Interviewer: The target is acylphosphatase from Rhizobium, and the binder is an 88-residue minibinder.
Target sequence: MIRSRQNELRERIAILGDVSSASFVPWIRRHADKLGLSQDFLQAGAERIELEVAGPVELIDMLEMACSLGPIDVWVDEIQRRIVDPISTPKSERHPT
Starting binder: SRQERKRERFFELLGEKADRVRERPEDPERYIRALKTAARFFAEEEWYIDAAKKLLELLRSLLEDADESLAALIREAIEEIEELLRRR

Here is the predicted structure of the unmutated complex.
């Protein structure tokens, strides 16, 4: 394999609102899985969920739209997105294949 | 009212993303495929069939301004989503 080119961004997403429903995290996982996004949940509290996702920005856009709806018993007030600094991925760079 | 606010926020976000595709499409094909993927997901969820229909409307509106190659991709996405919605 010569070189893999991926148009990937890694973003931290914070979802704020009444987000304590036990169905919300699985719902987010299903959407991210269908979109092909990698995902890592950092926090899931009553008013705030934080996760990191990685993939094309167009797919992260779609995940944001899905999260704005969520399950019927979830109420999202705000979604914050920021690009995560890639300097914290030294092991990935040591894998040249 | 709260339900209406949730739906309104979704439609606003959809409009913002659609405007981005129209103005500066770095990869318009990937964006169309992403819209199709979202519409398929919502078409399989009973309480979000309206969201799937709204995404279908967006695809139809993008078709009006699309060049020939992009239009073919958009038409294929529309047909696929329409078929899914008929099976409901």
């Amino acid at each position: 394999m010569i070189r893999s080119r991926q148009n990937e961004l890694r973003e931290r997403i914070a979802i704020l609102g009444d987000v304590s429903s036990a169905s919300f995290v699985p719902w987010i996982r299903r959407h991210a899985d269908k979109l092909g996004l990698s995902q890592d949940f950092l926090q899931a509290g009553a008013e705030r969920i934080e996760l990191e996702v990685a993939g094309p920005v167009e797919l992260i856009d779609m995940l944001e739209m899905a999260c704005s709806l969520g399950p019927i018993d979830v109420w999202v007030d705000e979604i914050q997105r920021r690009i995560v600094d890639p300097i914290s991925t030294p092991k990935s760079e040591r894998h040249p294949t | 009212s709260r339900q209406e606010r949730k739906r309104e926020r979704f439609f606003e976000l959809l409009g913002e993303k659609a405007d981005r595709v129209r103005e500066r499409p770095e990869d318009p094909e990937r964006y169309i495929r992403a819209l199709k993927t979202a519409a398929r997901f919502f078409a399989e969820e009973e309480w979000y069939i309206d969201a799937a229909k709204k995404l279908l409307e967006l695809l139809r509106s993008l078709l009006e301004d699309a060049d020939e190659s992009l239009a073919a991709l958009i038409r294929e996405a529309i047909e696929e989503i329409e078929e899914l919605l008929r099976r409901r």
Every structure and every effect on binding discussed here is computed, resting on a modelled interface score and not on an experiment. Predict the outcome of L13A together with Y48N on complex formation with the target.

Designer: Complex formation is predicted to be disfavoured; the double mutant ranks worse, so the start remains the running best. Leu13, on the binder's first helix, lies against the target's Glu64 and Met65. Tyr48, in a loop, covers the target's Leu69 and Gly70 and hydrogen-bonds to their backbone. The mutant has no reliable modelled pose, so its new contacts can't be read. Both swaps shrink a side chain, which probably costs buried surface, but the pair doesn't show which one matters more.

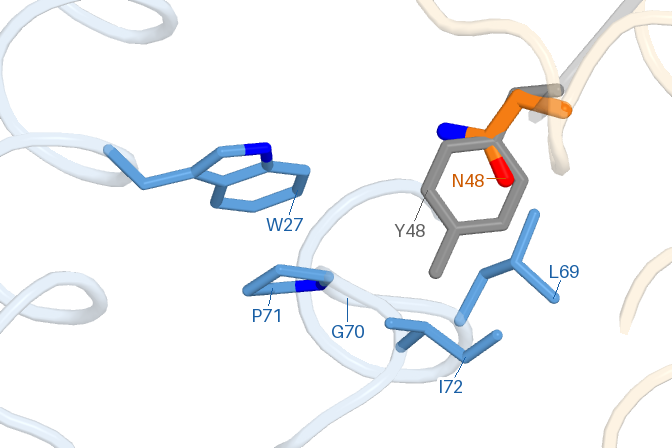
Close-up of Y48N, with the old side chain in gray, the new one in orange and the target's Trp27, Leu69, Gly70, Pro71 and Ile72 in blue. Dashes in these pictures mark polar contacts in a single prediction; a bond that most other predictions lack is treated as absent in the text.

Interviewer: Does L35S leave the binding affinity of the binder intact?

Designer: No, affinity is predicted to drop, and by a large margin. The running best keeps Leu35. It sits on the binder's second helix and rests against the target's Met62. With serine there, the model no longer places the binder with any confidence. The likely reason is polarity: a small hydroxyl side chain is a poor partner for methionine.

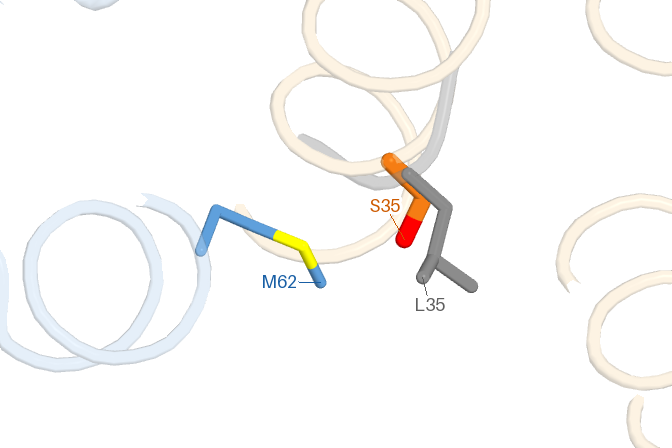
Close-up of L35S beside the target's Met62.

Interviewer: If the binder carried A51V, would its binding to the target get stronger?

Designer: Yes, it is predicted to get stronger, and Val51 joins the running best. Position 51 is on the third helix. Alanine there only grazes the target's Leu69, while valine makes proper contact with it. Elsewhere, the binder's Arg30 picks up the target's Leu59, and Phe41 loses touch with the target's Lys34. The gain plausibly comes from the extra nonpolar bulk against a leucine.

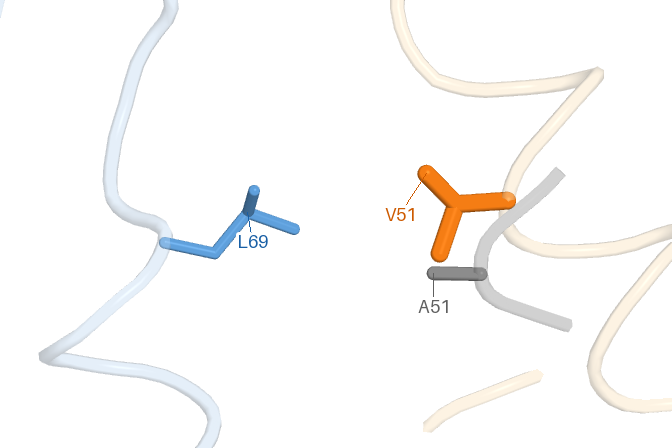
Close-up of A51V beside the target's Leu69.

Interviewer: With respect to the target, is the mutant with R9E and L14Q predicted to be an improvement on the running best?

Designer: No, a large step backward is predicted, and neither swap is kept. Both residues are on the first helix. Arg9 hydrogen-bonds to the backbone of the target's Ser68 and Val76, and Leu14 nestles against its Met65. The mutant loses any dependable pose. Putting a polar glutamine against methionine probably hurts, and reversing the charge at position 9 may too, but this pair can't divide the blame.

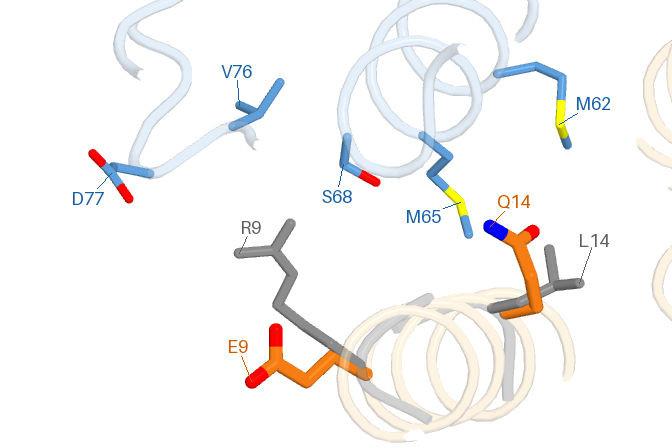
Close-up of R9E and L14Q, with the mutant laid onto the earlier design's pose, near the target's Met62, Met65, Ser68, Val76 and Asp77.

Interviewer: Predict the outcome of K6I on complex formation with the target.

Designer: Complex formation is predicted to be strongly disfavoured, so Lys6 stays. From the first helix, it hydrogen-bonds to the backbone of three target residues, Leu69, Pro71 and Val74, and also lies along Leu69 and Trp75. The isoleucine mutant has no trustworthy pose. Isoleucine could still offer nonpolar contact, but its side chain can't hydrogen-bond, which is the probable cause of the loss.

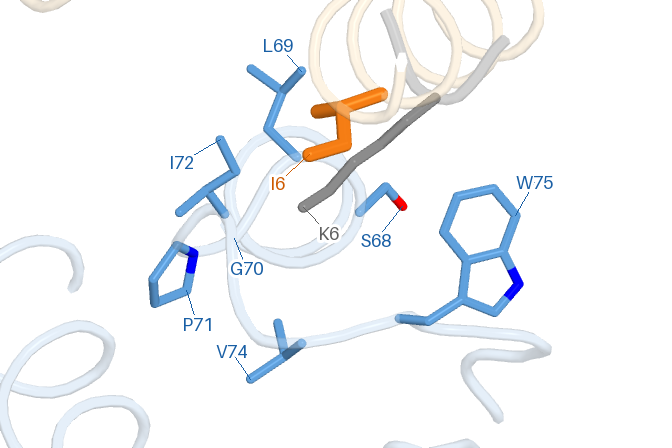
Close-up of K6I near the target's Ser68, Leu69, Gly70, Pro71, Ile72, Val74 and Trp75.

Interviewer: Does T37I leave the binding affinity of the binder intact?

Designer: No, affinity is predicted to increase, and Ile37 is carried forward. Position 37 is on the second helix, where threonine touches the target's Lys34 and Leu35. Isoleucine touches the same two residues. Nearby, Phe41 regains the target's Lys34 and Phe42 reaches its Ala66. A larger, fully nonpolar side chain probably suits Leu35 and the carbon chain of Lys34 better.

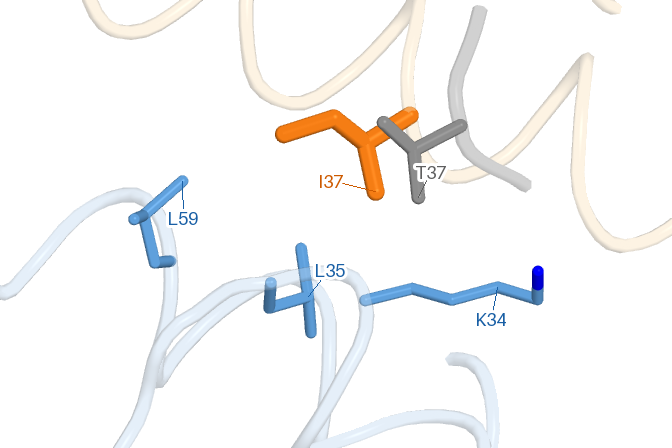
Close-up of T37I beside the target's Lys34, Leu35 and Leu59.

Interviewer: If the binder carried R2V and F41H, would its binding to the target get stronger?

Designer: No, it is predicted to weaken badly instead, and the running best is unchanged. Arg2, near the start of the first helix, lies on the target's Trp75, and Val2 still does. Phe41, on the second helix, fills a site formed by the target's Trp27, Arg30, His31 and Lys34. His41 keeps the first three and gains a hydrogen bond to His31, but loses Lys34. Most contacts survive, so they don't fully explain so large a drop. Swapping a greasy ring for a more polar one may contribute, though R2V came along with it.

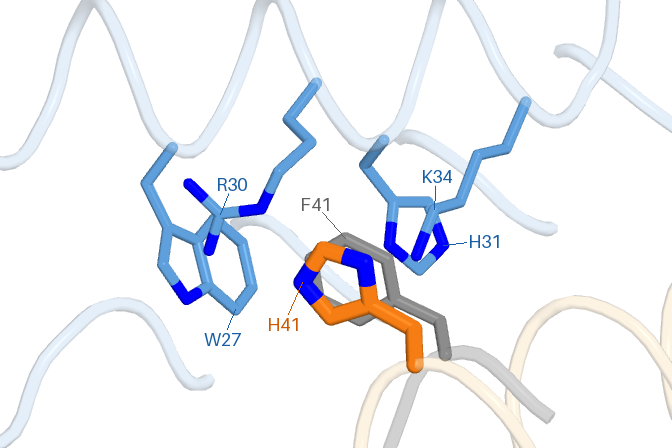
Close-up of F41H among the target's Trp27, Arg30, His31 and Lys34.

Interviewer: Is the A34V mutant predicted to be an improvement on the running best?

Designer: No, a step backward is predicted, and Ala34 stays. This second-helix residue sits against the target's Met62. Valine keeps that contact and adds Glu58, yet the neighbouring Leu35 loses its own hold on Met62. The extra bulk probably crowds a place that suits a small side chain.

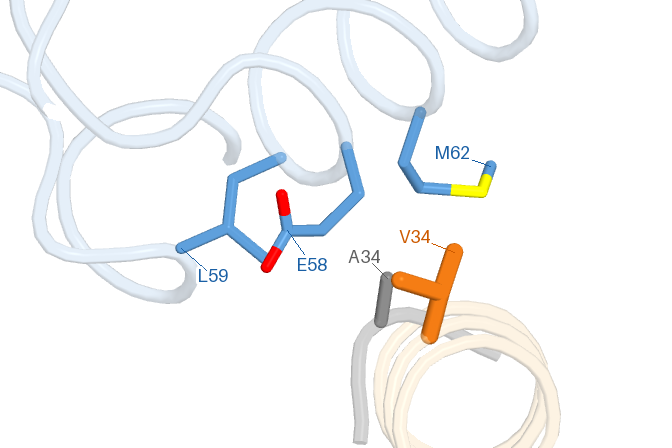
Close-up of A34V beside the target's Glu58, Leu59 and Met62.

Interviewer: Predict the outcome of F42L on complex formation with the target.

Designer: It is predicted to leave complex formation about unaffected, so the swap isn't adopted. Phe42, on the second helix, touches the target's Trp27, His31, Ala66 and Leu69. Leucine keeps Trp27 and Leu69 but gives up the other two, and Val51 loses Leu69 as well. Leucine is still nonpolar, which may be enough to hold the level despite the smaller contact.

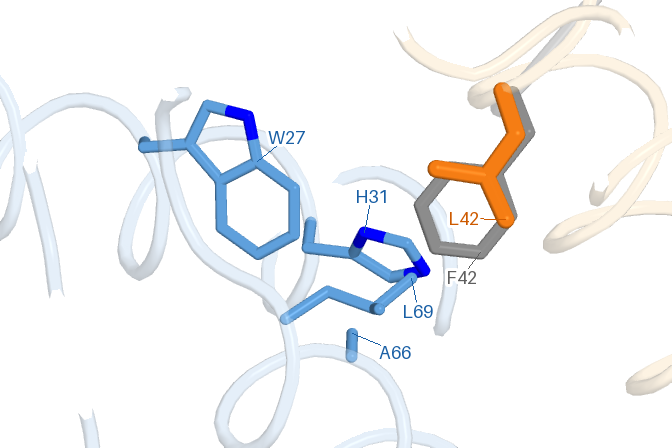
Close-up of F42L among the target's Trp27, His31, Ala66 and Leu69.

Interviewer: Back to position 37. Does I37V leave the binding affinity of the binder intact?

Designer: Yes, affinity is predicted to stay about the same, and Ile37 remains in the running best. Valine touches the same target residues, Lys34 and Leu35. The two side chains differ by a single carbon and both are nonpolar, so a near tie is what one would expect.

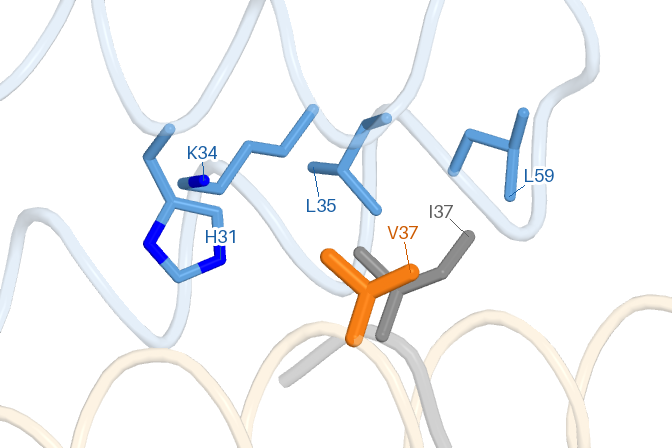
Close-up of I37V beside the target's His31, Lys34, Leu35 and Leu59.

Interviewer: If the binder carried Y31H and Y48F, would its binding to the target get stronger?

Designer: No, it is predicted to weaken severely instead, and both tyrosines stay. Tyr31, on the second helix, makes only light contact with the target's Glu58 and Met62. Tyr48, in the loop, covers Leu69 and hydrogen-bonds to the backbone of Gly70. The mutant has no dependable pose. Phenylalanine keeps the ring but lacks the hydroxyl needed for that hydrogen bond, a possible reason for the loss. Y31H could equally be responsible.

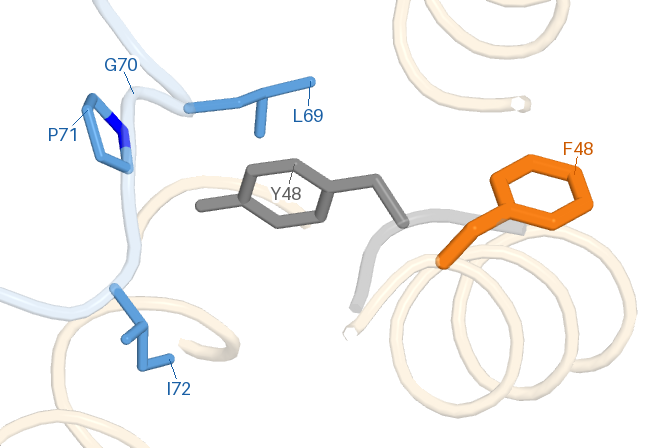
Close-up of Y48F near the target's Leu69, Gly70, Pro71 and Ile72.

Interviewer: Is the Q3M mutant predicted to be an improvement on the running best?

Designer: No, it is predicted to be roughly equal, so Gln3 stays. On the first helix, Gln3 hydrogen-bonds to the backbone of the target's Ile72 and touches both Ile72 and Trp75. Met3 keeps only the contact with Ile72. Methionine's nonpolar match to isoleucine may offset the lost hydrogen bond.

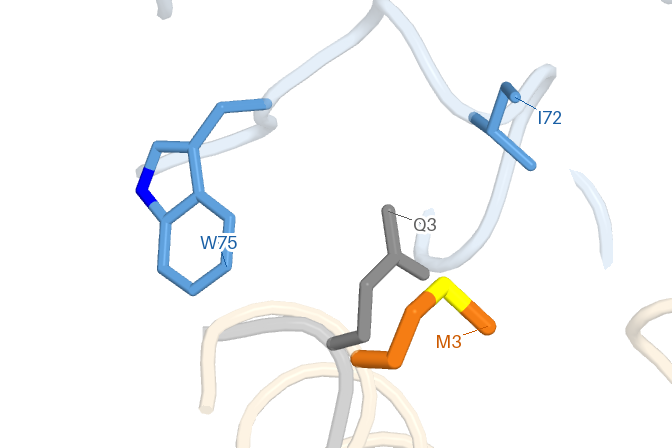
Close-up of Q3M beside the target's Ile72 and Trp75.

Interviewer: Predict the outcome of Q3E together with Y31I on complex formation with the target.

Designer: Complex formation is predicted to be strongly disfavoured, and neither swap is kept. The starting contacts are those just described: Gln3 at Ile72 and Trp75, and Tyr31 lightly at Glu58 and Met62. The mutant has no reliable pose to compare. Glutamate brings a negative charge to a largely nonpolar spot, which may hurt, but Y31I removes a tyrosine at the same time, so the cause stays open.

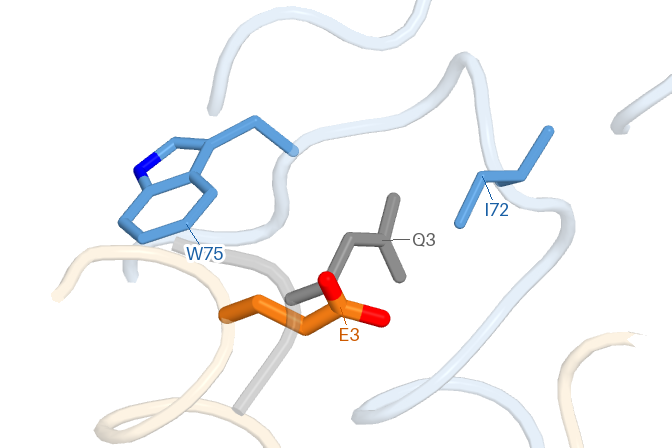
Close-up of Q3E beside the target's Ile72 and Trp75.

Interviewer: Does R9H leave the binding affinity of the binder intact?

Designer: Yes, affinity is predicted to be about intact, and Arg9 stays. In the running best, Arg9 hydrogen-bonds to the backbone of the target's Val76. His9 makes no lasting contact with the target, yet the ranking hardly moves. That single hydrogen bond therefore seems to contribute little in the model.

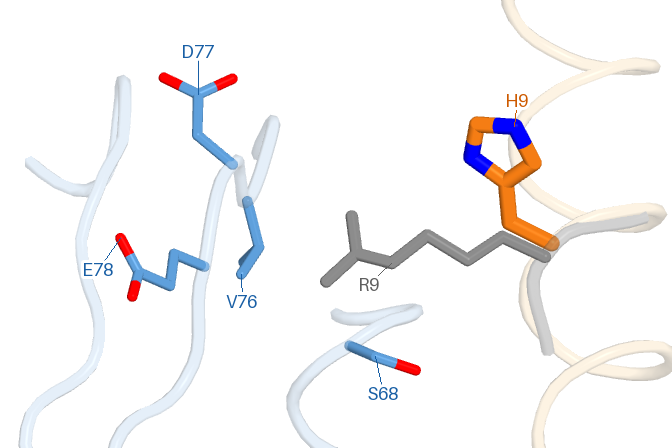
Close-up of R9H near the target's Ser68, Val76, Asp77 and Glu78.

Interviewer: If the binder carried D27S and R30L, would its binding to the target get stronger?

Designer: Yes, it is predicted to get stronger, and Ser27 and Leu30 both enter the running best. Asp27, in a loop, only skims the target's Glu58, and Ser27 skims Ser4 and Glu58. Arg30, on the second helix, has a salt bridge to Glu58, a hydrogen bond to Asn7 and contact with Pro56. Leu30 gives up both polar links, keeps Pro56 and Glu58, and adds Leu59. Leucine's nonpolar fit to Pro56 and Leu59 probably outweighs the lost salt bridge, though D27S may share in the gain.

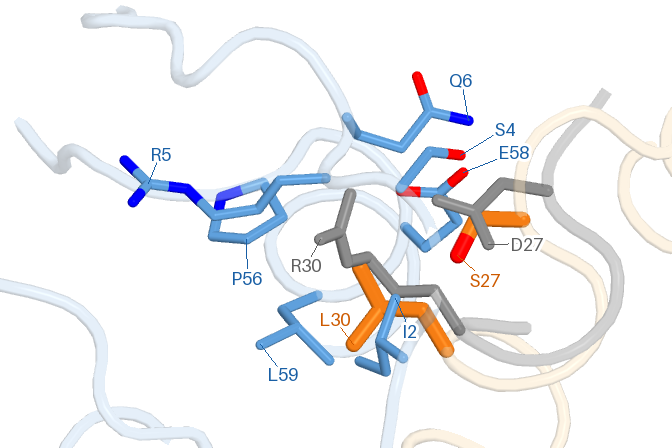
Close-up of R30L and D27S near the target's Ile2, Ser4, Arg5, Gln6, Pro56, Glu58 and Leu59.

Interviewer: Is the mutant with K6V and A34K predicted to be an improvement on the running best?

Designer: No, a large step backward is predicted, and Lys6 and Ala34 stay. Lys6 still hydrogen-bonds to the backbone of the target's Leu69, Pro71 and Val74, and Ala34 still sits on Met62. The mutant's pose can't be trusted. Valine, like isoleucine before it, can't replace lysine's hydrogen bonds, which is a likely part of the problem. The long, charged lysine at position 34 may add to it.

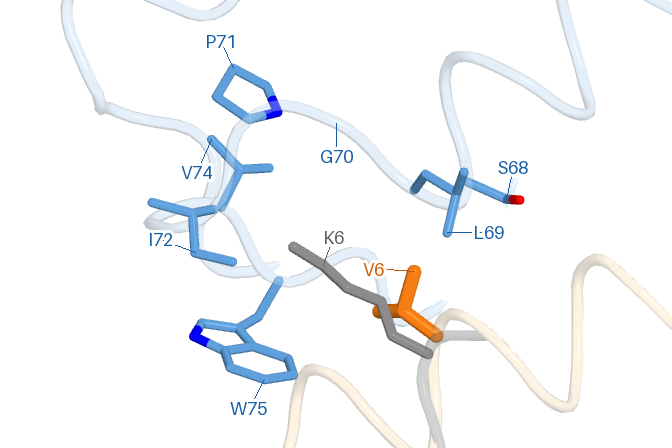
Close-up of K6V, with the mutant laid onto the earlier design's pose, near the target's Ser68, Leu69, Gly70, Pro71, Ile72, Val74 and Trp75.

Interviewer: Predict the outcome of R2K together with L13A on complex formation with the target.

Designer: It is predicted to leave complex formation about unaffected, so neither swap is carried forward. Lys2 still lies on the target's Trp75, and Ala13 still touches Met65. Lys17 loses its salt bridge to the target's Glu64, and Arg20 loses its own to Asp61. R2K preserves the positive charge, which may help it pass. The contacts don't explain why the lost salt bridges cost so little.

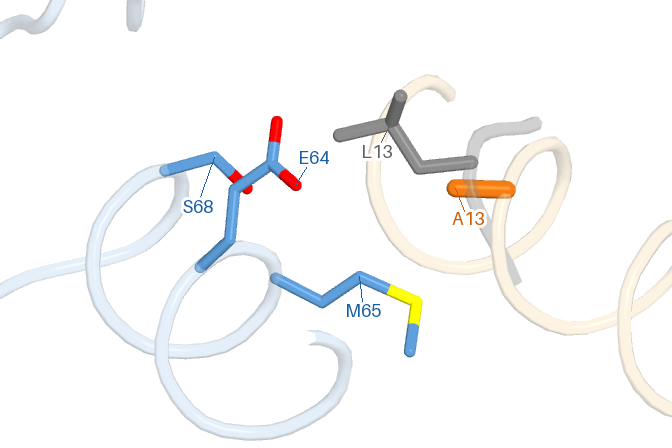
Close-up of L13A near the target's Glu64, Met65 and Ser68.

Interviewer: Does K17M together with W47D leave the binding affinity of the binder intact?

Designer: No, affinity is predicted to increase, and Met17 and Asp47 both become part of the running best. Lys17, on the first helix, forms salt bridges with the target's Asp61 and Glu64 but sits near the like-charged Arg81. Met17 drops those salt bridges, keeps contact with Asp61 and Met65, and adds Met62. In the loop, Asp47 still touches Ile72, as Trp47 did. Elsewhere, Arg9 now reaches Trp75, and Tyr31 gains Glu58 and a hydrogen bond to Asp61. Methionine probably suits the target's two methionines, but the pair doesn't reveal what W47D contributes.

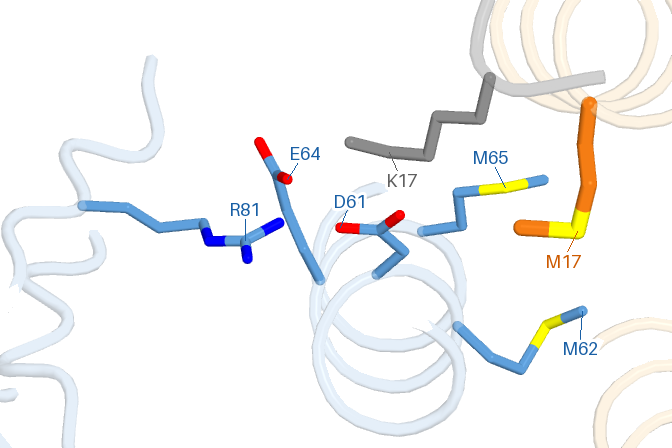
Close-up of K17M near the target's Asp61, Met62, Glu64, Met65 and Arg81.

Interviewer: That was the last mutant. Which design stands as the overall best?

Designer: The running best after K17M and W47D. It carries A51V, T37I, D27S, R30L, K17M and W47D, and is predicted to bind far better than the start.
Final design: SRQERKRERFFELLGEMADRVRERPESPELYIRALKIAARFFAEEEDYIDVAKKLLELLRSLLEDADESLAALIREAIEEIEELLRRR

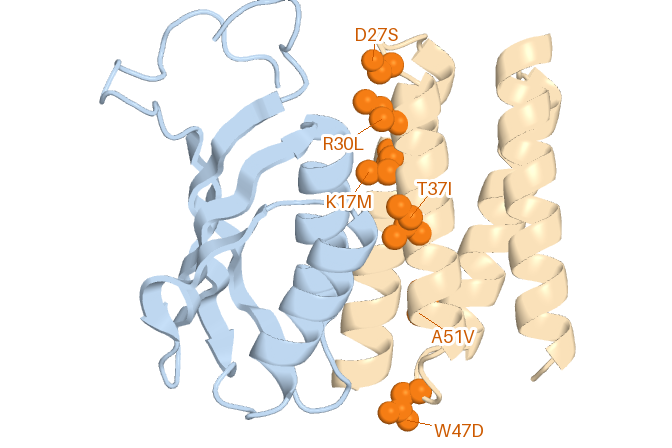
The whole final complex, with the target in pale blue, the binder in pale orange and the side chains that differ from the start shown as orange spheres.

Interviewer: So what does this target want from a binder?

Designer: The predictions favor nonpolar side chains over the target's helical surface, with a few well-placed polar contacts at its edge.

Around the target's Met62 and Met65, they favor Leu35 and a small Ala34; serine at 35 and valine at 34 each lose ground alone. Met17 fits here too, though it was tested only alongside W47D. Leu13 looks less critical, since alanine there holds level in one pair.

Near the target's Lys34 and Leu35, isoleucine or valine at position 37 serves better than threonine. Valine at 51 suits Leu69, and position 42 accepts phenylalanine or leucine. Leu30 looks suited to Pro56 and Leu59, with D27S sharing the credit. Phe41 is best left alone, although its histidine swap was never tested by itself.

At the loop after the target's Leu69, Lys6 is the clearest polar requirement: it needs a side chain that can hydrogen-bond to the backbone, and neither nonpolar replacement does well. Tyr48 probably matters too, but every test of it came in a pair, as did every test of Tyr31. Positions 3 and 9 are more forgiving, accepting methionine and histidine, while glutamate at either one appears only in pairs that fail badly.

What to avoid, then, is a polar side chain facing the methionines, extra bulk at position 34, and the loss of Lys6. Nor is a salt bridge always worth keeping: in the model, the swaps that gave up those of Arg30 and Lys17 for nonpolar contact came in pairs that ranked better.